# Reading an antibody interface on a Halomonas DUF4019 protein

The surface under study belongs to a DUF4019 domain-containing protein from Halomonas. It comprises a helical stretch, the face of several strands and a loop rich in proline and glycine. An antibody Fv covers it with loops from both the heavy and light chains.

Target sequence: MMKQLLTLVTLCLFAFASLAQSSNVVDEANAWLTTVDAGKYEESWQQAGGYFQSAISQAEWVDALNNARSPLGELLSRVVTESTEHDSLPGVPDSHYTIMIFESQFEHLEAAKETVTLVNEASNWHVVGYFIAPGH

Starting Fv: VH: QVQLQQPGAELVKPGASVKLSCKASGYIFTYNYINWVKQRPGQGLEWIGNVFPRNGNTNYNEKFKNKATLTVDTSSSTAYMQLSSLTSDDSAFYYCVRQTILQIFYWGQGTLVTVSA VL: EIVMTQAAPSVPVTPGESVSISCRSSKSVDLTNGYGYPNWFLQRPGQSPQLLIYRTSIRASGVPDRFSGSGSETAFTLRTSRVEAEDVGVYYCMQIEGKPLTFGSGTKLELK

Here is the predicted structure of the unmutated complex.
Amino acid sequence: MMKQLLTLVTLCLFAFASLAQSSNVVDEANAWLTTVDAGKYEESWQQAGGYFQSAISQAEWVDALNNARSPLGELLSRVVTESTEHDSLPGVPDSHYTIMIFESQFEHLEAAKETVTLVNEASNWHVVGYFIAPGH
Amino acid sequence: QVQLQQPGAELVKPGASVKLSCKASGYIFTYNYINWVKQRPGQGLEWIGNVFPRNGNTNYNEKFKNKATLTVDTSSSTAYMQLSSLTSDDSAFYYCVRQTILQIFYWGQGTLVTVSA
Amino acid sequence: EIVMTQAAPSVPVTPGESVSISCRSSKSVDLTNGYGYPNWFLQRPGQSPQLLIYRTSIRASGVPDRFSGSGSETAFTLRTSRVEAEDVGVYYCMQIEGKPLTFGSGTKLELK
């Protein structure tokens, strides 16, 4: 009786810790994308990491998203298709990066590929890159 | 406004050394690589190396590792390249080039180094 | 090292023509999901190089929409529609995937 209960509790704690760890980067990417999808382009820059903010001004970023996202209309669907971790990327400092690739559909673009790059700094994930292109 | 200010020209004698400067403004200097690129007049572009100002880490093109030394002074937001043992083959434009995490490249106007007796 | 080849050293053009400039890499440059993708630069006479296109297809700020880029893996193209006199100069591709960073030899766009 007691050995079975202890084993069950141990499995639950392990599963809970695993789920919490795996969802952190996904949660940050999705929260950031939700800001972009809502047309809050200034806020998407403010929520991004310092390397991103140093790479492009808020005004230039807003202009870029007005050109790349506003013509697409409303998001219809988004599915993550790839998530890869990297300790090194070309032309950036070594760190802990995750690159997430999404397949998405918009009112005016039936297939799109979205790429979100995040860096882990001080145990927090920050967006440091976003790219969108037609899927096919 | 992003600027990379380089002196226009340097006249130096064979066998001497020269230290070229690149003064950055309008962005956080410690967050971007500074690359250095050589171009002989009328010729193509050659990457010399880069430096990451936050930690001073460098990467060199093997061709230039015994010719060029890359350093930074974060207190003045200035990158430096020292060229040693100058010969006529070192006569060229030398550009400093800011590289962002988005792979956006901003070029200085270049310094023309002329090696002449 | 990754060699970038621009097979055409010059392309003569008439204003208003569409033109394409090719660049090939000796190895794949998309192993890091676009971080190594080539940039394109224009060097006008007497000037330093200017970024036109980064990550193969993204126009830099202030670059006219007649410029576009495309390509994948080892083959890349810069296109400009309705060439203007200010487009005269030398076009360079550059790969970022591997060290050293390497440029193509350049393609000069010149008026007929």

No affinity has been measured here: all structures and outcomes are computed. Residues are numbered sequentially along each chain, not by an antibody scheme. Each round makes paired swaps in the template, meaning the best design so far, so credit can rarely go to either swap alone.

## Round 1

We swap heavy Phe52 to Leu and heavy Ile101 to Leu. Phe52, in CDR-H2, rests on target Pro93, while Ile101, in CDR-H3, lies against target Tyr51, Val92 and Val128.

Per the model, the pair probably impairs recognition, so the template stays. Both leucines keep the same partners, leaving the loss unexplained by contacts. Shape may matter, since leucine lacks phenylalanine's flat ring and branches differently from isoleucine.

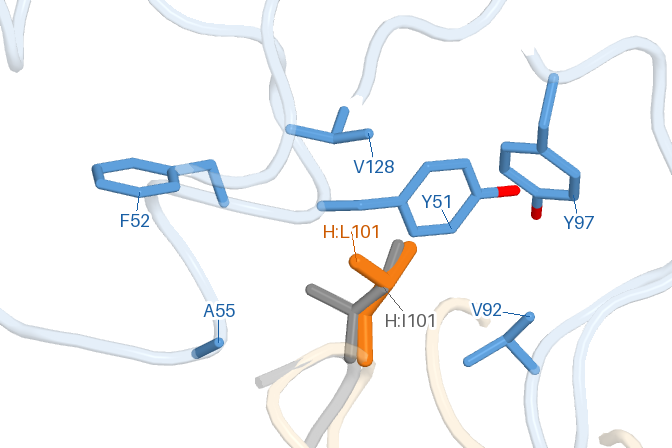
Heavy Ile101 to Leu near target Tyr51, Val92 and Val128, with the old side chain gray, the new one orange and target residues blue. Here and below, any dashes link polar atoms that lie close in one sampled model; only those that persist from model to model count as bonds in the text.

## Round 2

Heavy Tyr31 goes to Asp and light Ile58 to Val. The tyrosine, in CDR-H1, covers target Gly50, Tyr51 and Ser54, and the isoleucine, in CDR-L2, meets target Phe131.

There is reason to expect stronger binding, and this variant becomes the template. Asp31 stays against Tyr51 and hydrogen-bonds to Ser54, while Val58 still reaches Phe131. Heavy Arg54 now packs against target Tyr51, and light Ser61 bonds to target Glu60. A small polar residue may suit this helical edge better than a ring.

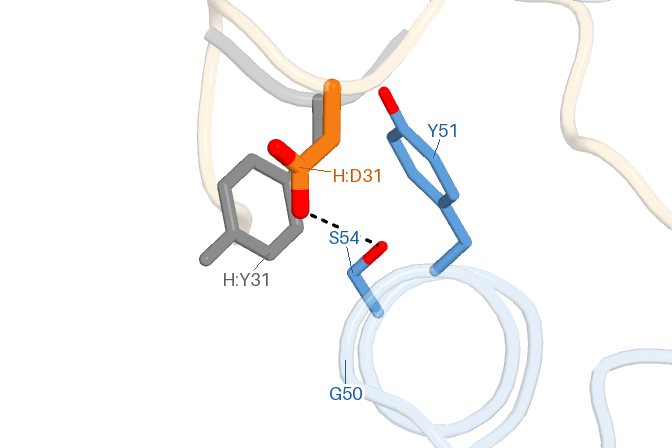
Heavy Tyr31 to Asp beside target Gly50, Tyr51 and Ser54.

## Round 3

Next come heavy Asn32 to Tyr and heavy Ile101 to Lys. Asn32 only grazes target Ser54, while Ile101 sits among target Tyr51, Val92 and Val128.

Taken together, the swaps appear to disfavor binding strongly in the model and are dropped. The variant cannot be placed reliably on the target, so its contacts are unknown. Burying a lysine charge among nonpolar side chains is a plausible cost, though the bulkier residue at 32 may contribute.

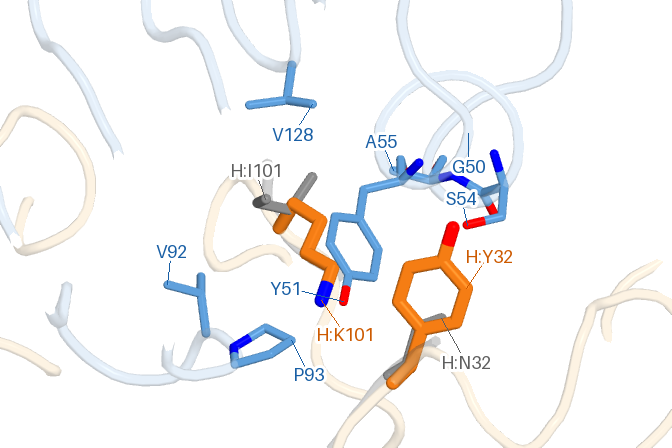
Heavy Ile101 to Lys and Asn32 to Tyr, laid onto the earlier design's pose, near target Tyr51, Ser54, Val92 and Val128.

## Round 4

We swap heavy Arg54 to Tyr and heavy Ile101 to Tyr. Arg54, in CDR-H2, leans on and hydrogen-bonds to target Tyr51, which Ile101 also touches.

The variant is predicted to lose much affinity and is discarded. Heavy Tyr54 finds no lasting partner. Tyr101 keeps the isoleucine's contacts and adds target Pro93 and Tyr97, but light Tyr35 loses target Ile99 and its bond to target Thr117. The large ring may shift the Fv enough to disturb the light chain's fit.

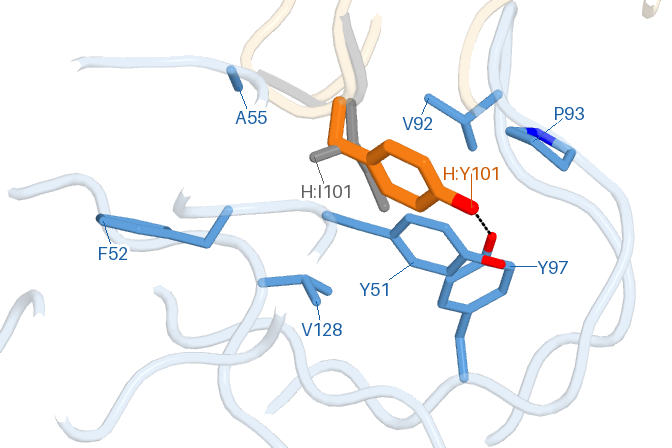
Heavy Ile101 to Tyr among target Tyr51, Val92, Pro93, Tyr97 and Val128.

## Round 5

Heavy Tyr27 becomes Phe and heavy Phe52 becomes Tyr. Tyr27, in CDR-H1, has no persistent target contact, and Phe52 rests on target Pro93.

Against the template, predicted binding is worse, and neither swap is kept. Phe27 stays clear of the target and Tyr52 keeps Pro93. However, heavy Asp31 loses its bond to target Ser54, and heavy Arg54 lets go of target Tyr51. The effect may be indirect, through the arrangement of neighboring loops.

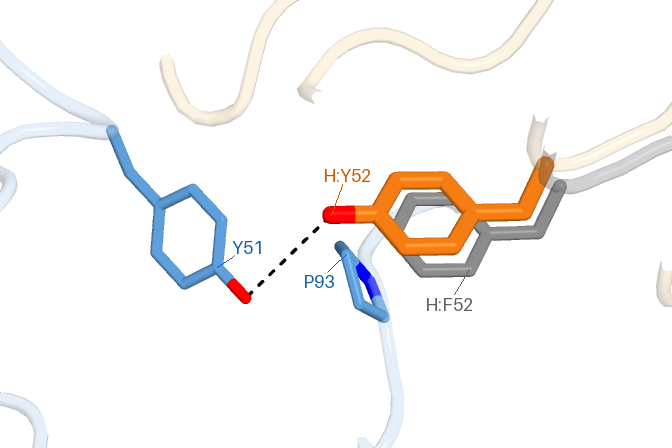
Heavy Phe52 to Tyr beside target Tyr51 and Pro93.

## Round 6

The swaps are heavy Asn32 to Arg and light Thr32 to Tyr. The asparagine skims target Ser54, and the threonine, in CDR-L1, touches target Leu89 and Pro90.

In predicted binding, this is a large step backward, so the template holds. Arg32 bonds to both the backbone and side chain of Ser54, and light Tyr32 extends to target His86. Meanwhile heavy Asp31 loses target Tyr51 and Ser54, and heavy Arg54 loses its bond to target Tyr51. The larger side chains seem to make contacts at their neighbors' expense.

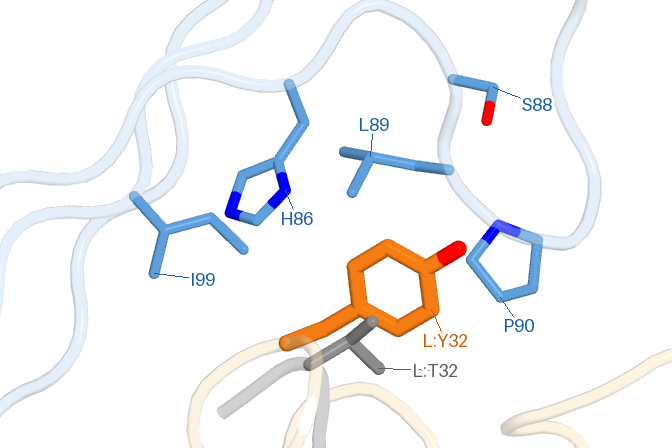
Light Thr32 to Tyr near target His86, Leu89 and Pro90.

## Round 7

Heavy Ile101 goes to Tyr, this time with light Ser57 to Thr. Ile101 occupies the patch of target Tyr51, Val92 and Val128, whereas Ser57, in CDR-L2, has no regular partner.

Per the model, recognition is probably much impaired, and the variant is set aside. Tyr101 again spreads to target Pro93 and Tyr97, now bonding to the latter, and Thr57 brushes target Phe131. Heavy Asp31, Arg54 and Gln99 each lose a contact. Sharp declines with different companion swaps suggest that tyrosine fits poorly at 101.

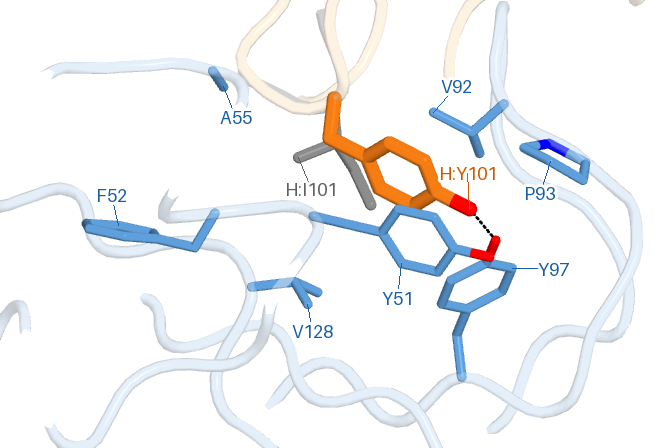
Heavy Ile101 to Tyr with target Tyr51, Val92, Pro93, Tyr97 and Val128.

## Round 8

We return heavy Asp31 to Tyr and swap light Glu97 to Asp. Asp31 touches target Tyr51 and bonds to target Ser54, while Glu97, in CDR-L3, is at the fringe of target Pro90.

There is reason to expect weaker binding, so Asp31 and Glu97 remain. Tyr31 covers target Gly50, Tyr51 and Ser54 without the hydrogen bond, and Asp97 stays marginal. Heavy Gln99 also loses its backbone bond to target Gly91. Together with round 2, this suggests a preference for aspartate over tyrosine at 31.

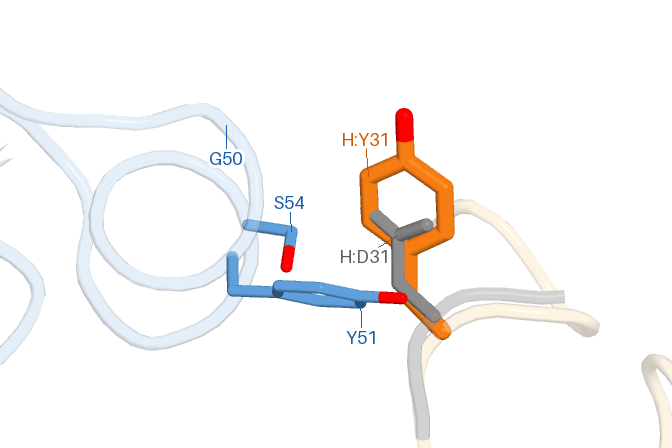
Heavy Asp31 to Tyr beside target Gly50, Tyr51 and Ser54.

## Round 9

Light Arg55 and light Ile96 both become Thr. Arg55, in CDR-L2, lies against target Phe131, and Ile96, in CDR-L3, against target Pro90.

As a pair, these appear to disfavor modelled binding and are not retained. Thr55 still meets Phe131, but Thr96 hardly reaches Pro90, and the bond from light Ser61 to target Glu60 disappears. Threonine probably offers these rings less surface than the longer side chains do.

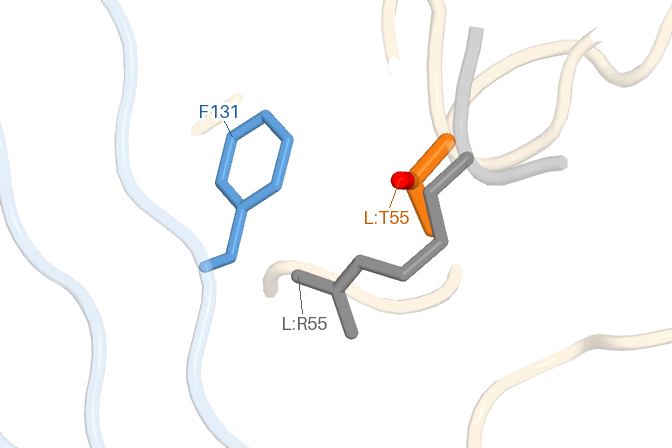
Light Arg55 to Thr next to target Phe131.

## Round 10

Heavy Ile104 goes to Val and light Tyr35 to Met. Ile104, in CDR-H3, just reaches target Ala55. Tyr35, in CDR-L1, nestles among target Leu89, Pro90, Val92, Ile99 and Thr117, hydrogen-bonding to the last.

This variant is expected to lose a great deal of affinity, and the template stands. Val104 falls away from the target, and Met35 only brushes Pro90, Val92 and Thr117. A flexible methionine supplies neither ring nor hydroxyl, which likely explains much of the loss.

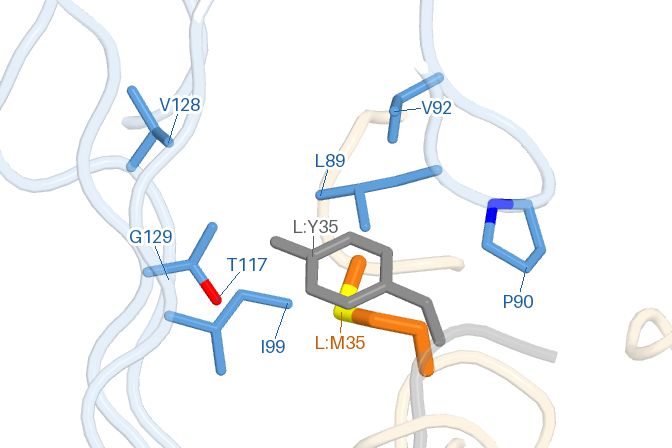
Light Tyr35 to Met among target Leu89, Pro90, Val92, Ile99 and Thr117.

## Round 11

We swap heavy Ile28 to Gln and heavy Phe52 to Tyr. Ile28, in CDR-H1, has no stable hold on the target, and Phe52 rests on target Pro93.

Compared with the template, predicted binding is better, and both swaps carry forward. The contacts do not show why: Gln28 remains free, Tyr52 keeps Pro93, and heavy Asp31 even loses its bond to target Ser54. Tyr52 also appeared in round 5, so the differing outcomes presumably reflect the companion swaps at 27 and 28.

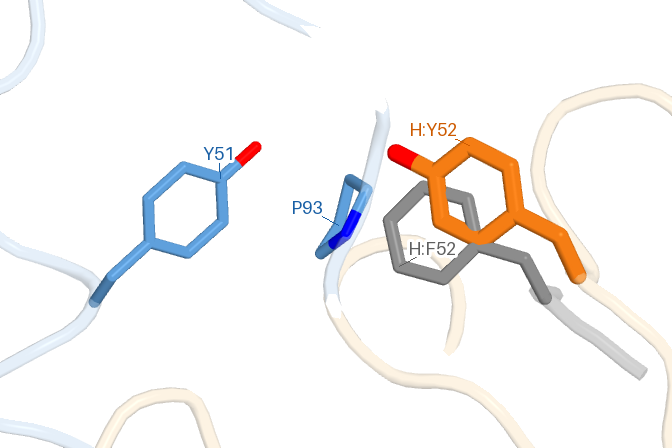
Heavy Phe52 to Tyr near target Tyr51 and Pro93.

## Round 12

Heavy Tyr33 becomes Pro and heavy Asn55 becomes Asp. Tyr33, in CDR-H1, lies over target Gly91 and Val92, while Asn55, in CDR-H2, has no consistent partner.

In terms of computed binding, this is an improvement and gives a new template. Pro33 touches only Gly91, and Asp55 stays unengaged, but their neighbors rearrange. Heavy Asn32 bonds to the Gly91 backbone, heavy Tyr52 moves from target Pro93 to Val92, and heavy Arg54 takes over Pro93. Replacing the bulky ring with compact, rigid proline may let the target loop settle closer.

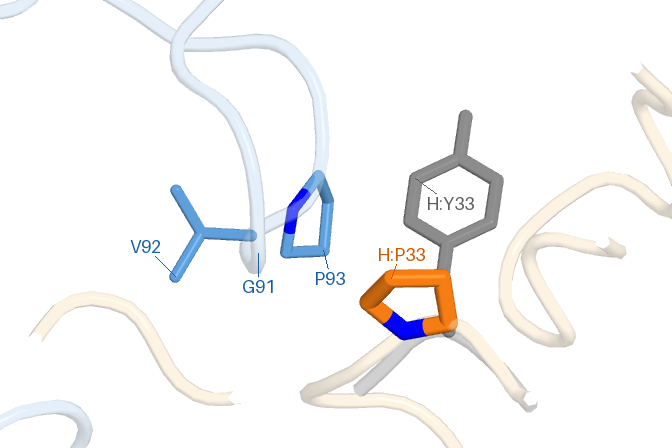
Heavy Tyr33 to Pro against target Gly91, Val92 and Pro93.

## Round 13

The pair is heavy Thr30 to Phe and light Tyr35 to Trp. Thr30, in CDR-H1, grazes target Pro93. Tyr35 now lies on target Pro90 and Ile99, still bonded to target Thr117.

Per the model, recognition probably suffers badly, so both are dropped. Phe30 makes no lasting contact. Trp35 trades Ile99 and Thr117 for target Leu89, Val92 and a bond to the Pro90 backbone, while heavy Asn32 and Gln103 lose their bonds to that loop. The indole seems to engage the loop at the cost of the strands.

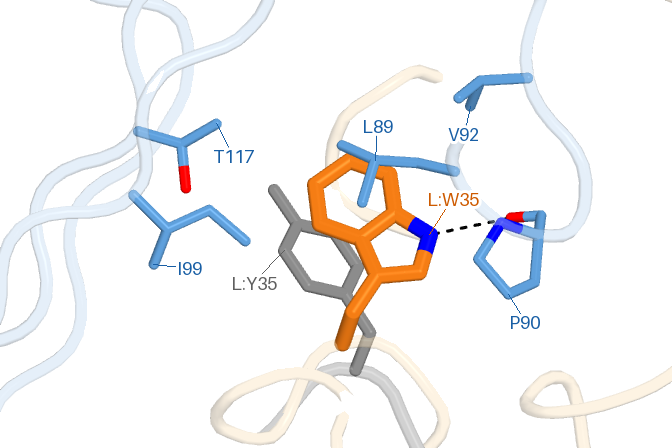
Light Tyr35 to Trp among target Leu89, Pro90, Val92, Ile99 and Thr117.

## Round 14

Within CDR-H3, heavy Leu102 goes to Arg and heavy Ile104 to Asp. Leu102 fits among target Phe52, Ala55, Ile56 and Phe131, and Ile104 now touches target Ile56.

There is reason to expect far weaker binding, and the template is unchanged. Arg102 keeps Ala55 and Ile56 but loses both phenylalanines, and Asp104 merely skims Ala55. Heavy Ile101 also slips off target Tyr51. This greasy surface probably cannot repay the cost of stripping water from charged groups.

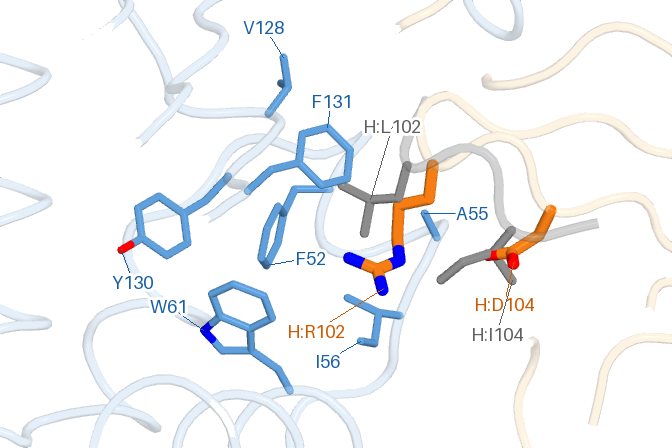
Heavy Leu102 to Arg and Ile104 to Asp near target Phe52, Ala55, Ile56 and Phe131.

## Round 15

We swap heavy Asp31 to Lys and light Tyr35 to Phe. Asp31 rests against target Tyr51, and Tyr35 spans target Pro90 and Ile99 with its bond to target Thr117.

Taken together, they appear to disfavor binding sharply in the prediction, and neither stays. Lys31 lies along target Gly50, Tyr51 and Ser54. Phe35 touches target Leu89 and Pro90 but loses Ile99 and the Thr117 bond. Like methionine and tryptophan, it lacks the hydroxyl that may anchor this position, although the charge reversal at 31 could also hurt.

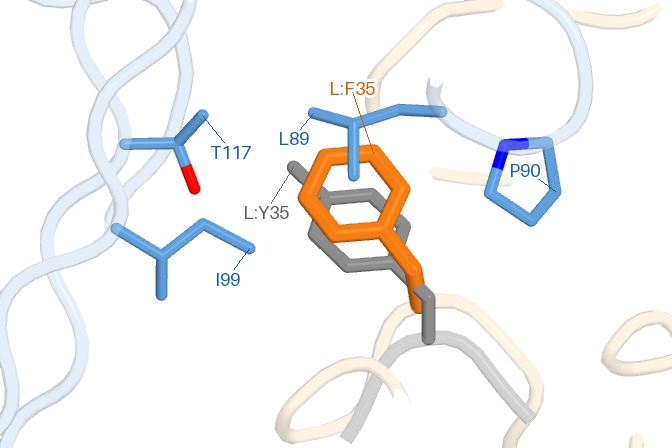
Light Tyr35 to Phe with target Leu89, Pro90, Ile99 and Thr117.

## Round 16

Heavy Tyr106 becomes Phe and light Ser61 becomes Thr. Tyr106, in CDR-H3, bonds to the backbone of target Ala55, and Ser61, in CDR-L2, touches and bonds to target Glu60.

The variant is predicted to keep about the affinity of the template, which stays in place. Phe106 scarcely meets Ala55, and Thr61 remains against Glu60 without bonding. These hydrogen bonds may be worth little because water can satisfy the same groups.

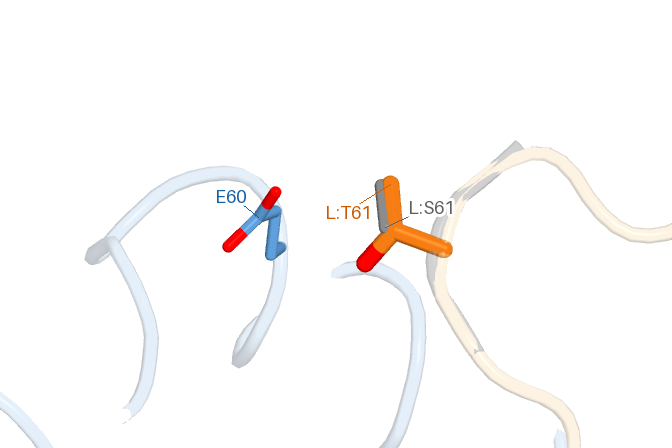
Light Ser61 to Thr beside target Glu60.

## Round 17

Heavy Leu102 goes to Val and light Tyr37 to Leu. Leu102 contacts target Phe52, Ala55, Ile56 and Phe131, while Tyr37, in CDR-L1, only brushes target Lys113.

Relative to the template, predicted binding is worse, and the swaps are dropped. Val102 keeps Phe52 and Ala55 but loses Ile56 and Phe131, and Leu37 has no steady partner. Light Tyr54 also leaves Phe131. Valine is hydrophobic but probably too short to fill this site.

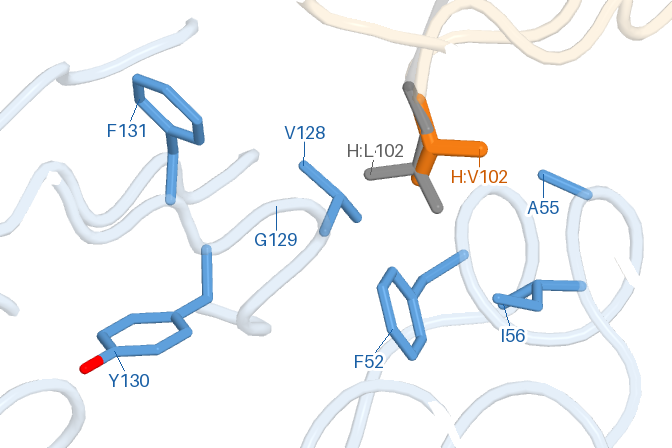
Heavy Leu102 to Val among target Phe52, Ala55, Ile56 and Phe131.

## The resulting design

The best design is the template from round 12. It carries heavy Ile28 to Gln, Tyr31 to Asp, Tyr33 to Pro, Phe52 to Tyr and Asn55 to Asp, plus light Ile58 to Val. It is predicted to bind far better than the starting Fv, with a confidently modelled interface.

Final Fv: VH: QVQLQQPGAELVKPGASVKLSCKASGYQFTDNPINWVKQRPGQGLEWIGNVYPRDGNTNYNEKFKNKATLTVDTSSSTAYMQLSSLTSDDSAFYYCVRQTILQIFYWGQGTLVTVSA VL: EIVMTQAAPSVPVTPGESVSISCRSSKSVDLTNGYGYPNWFLQRPGQSPQLLIYRTSVRASGVPDRFSGSGSETAFTLRTSRVEAEDVGVYYCMQIEGKPLTFGSGTKLELK

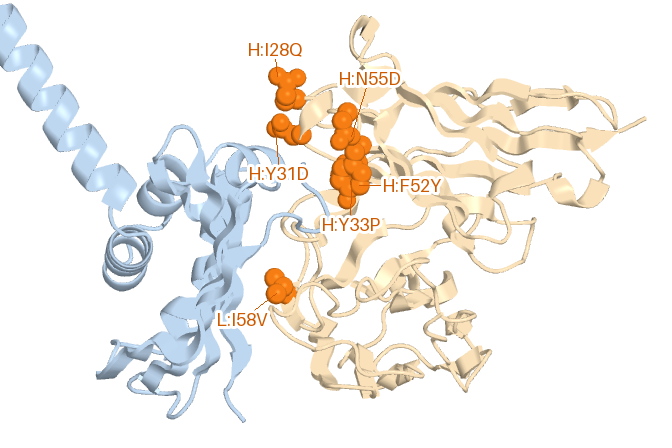
The final complex, with the target pale blue, the binder pale orange and side chains that differ from the start as orange spheres.

## What this target asks of a binder

With the caution that every swap was tested in a pair, the predictions favor a close-fitting aliphatic core in CDR-H3: isoleucine at heavy 101 against target Tyr51, Val92 and Val128, and leucine at heavy 102 against target Phe52, Ala55, Ile56 and Phe131. They also favor tyrosine at light 35, with its ring on target Pro90 and Ile99 and its hydroxyl reaching target Thr117.

Around that core, the predictions favor compact CDR-H1 residues, namely heavy Asp31, Asn32 and Pro33, beside target Tyr51 and Gly91. Heavy Tyr52 and Arg54 cover target Val92 and Pro93, and light Arg55 meets target Phe131. Heavy Arg98 and Gln103 bond to the target backbone but were never varied, while the bonds from heavy Tyr106 and light Ser61 look dispensable.

The predictions argue against charge in the hydrophobic core, a ring at heavy 101, a shorter side chain at heavy 102, bulk at heavy 32 and loss of the light Tyr35 hydroxyl. They favor side chains that fit alongside their neighbors over ones that simply touch more of the target.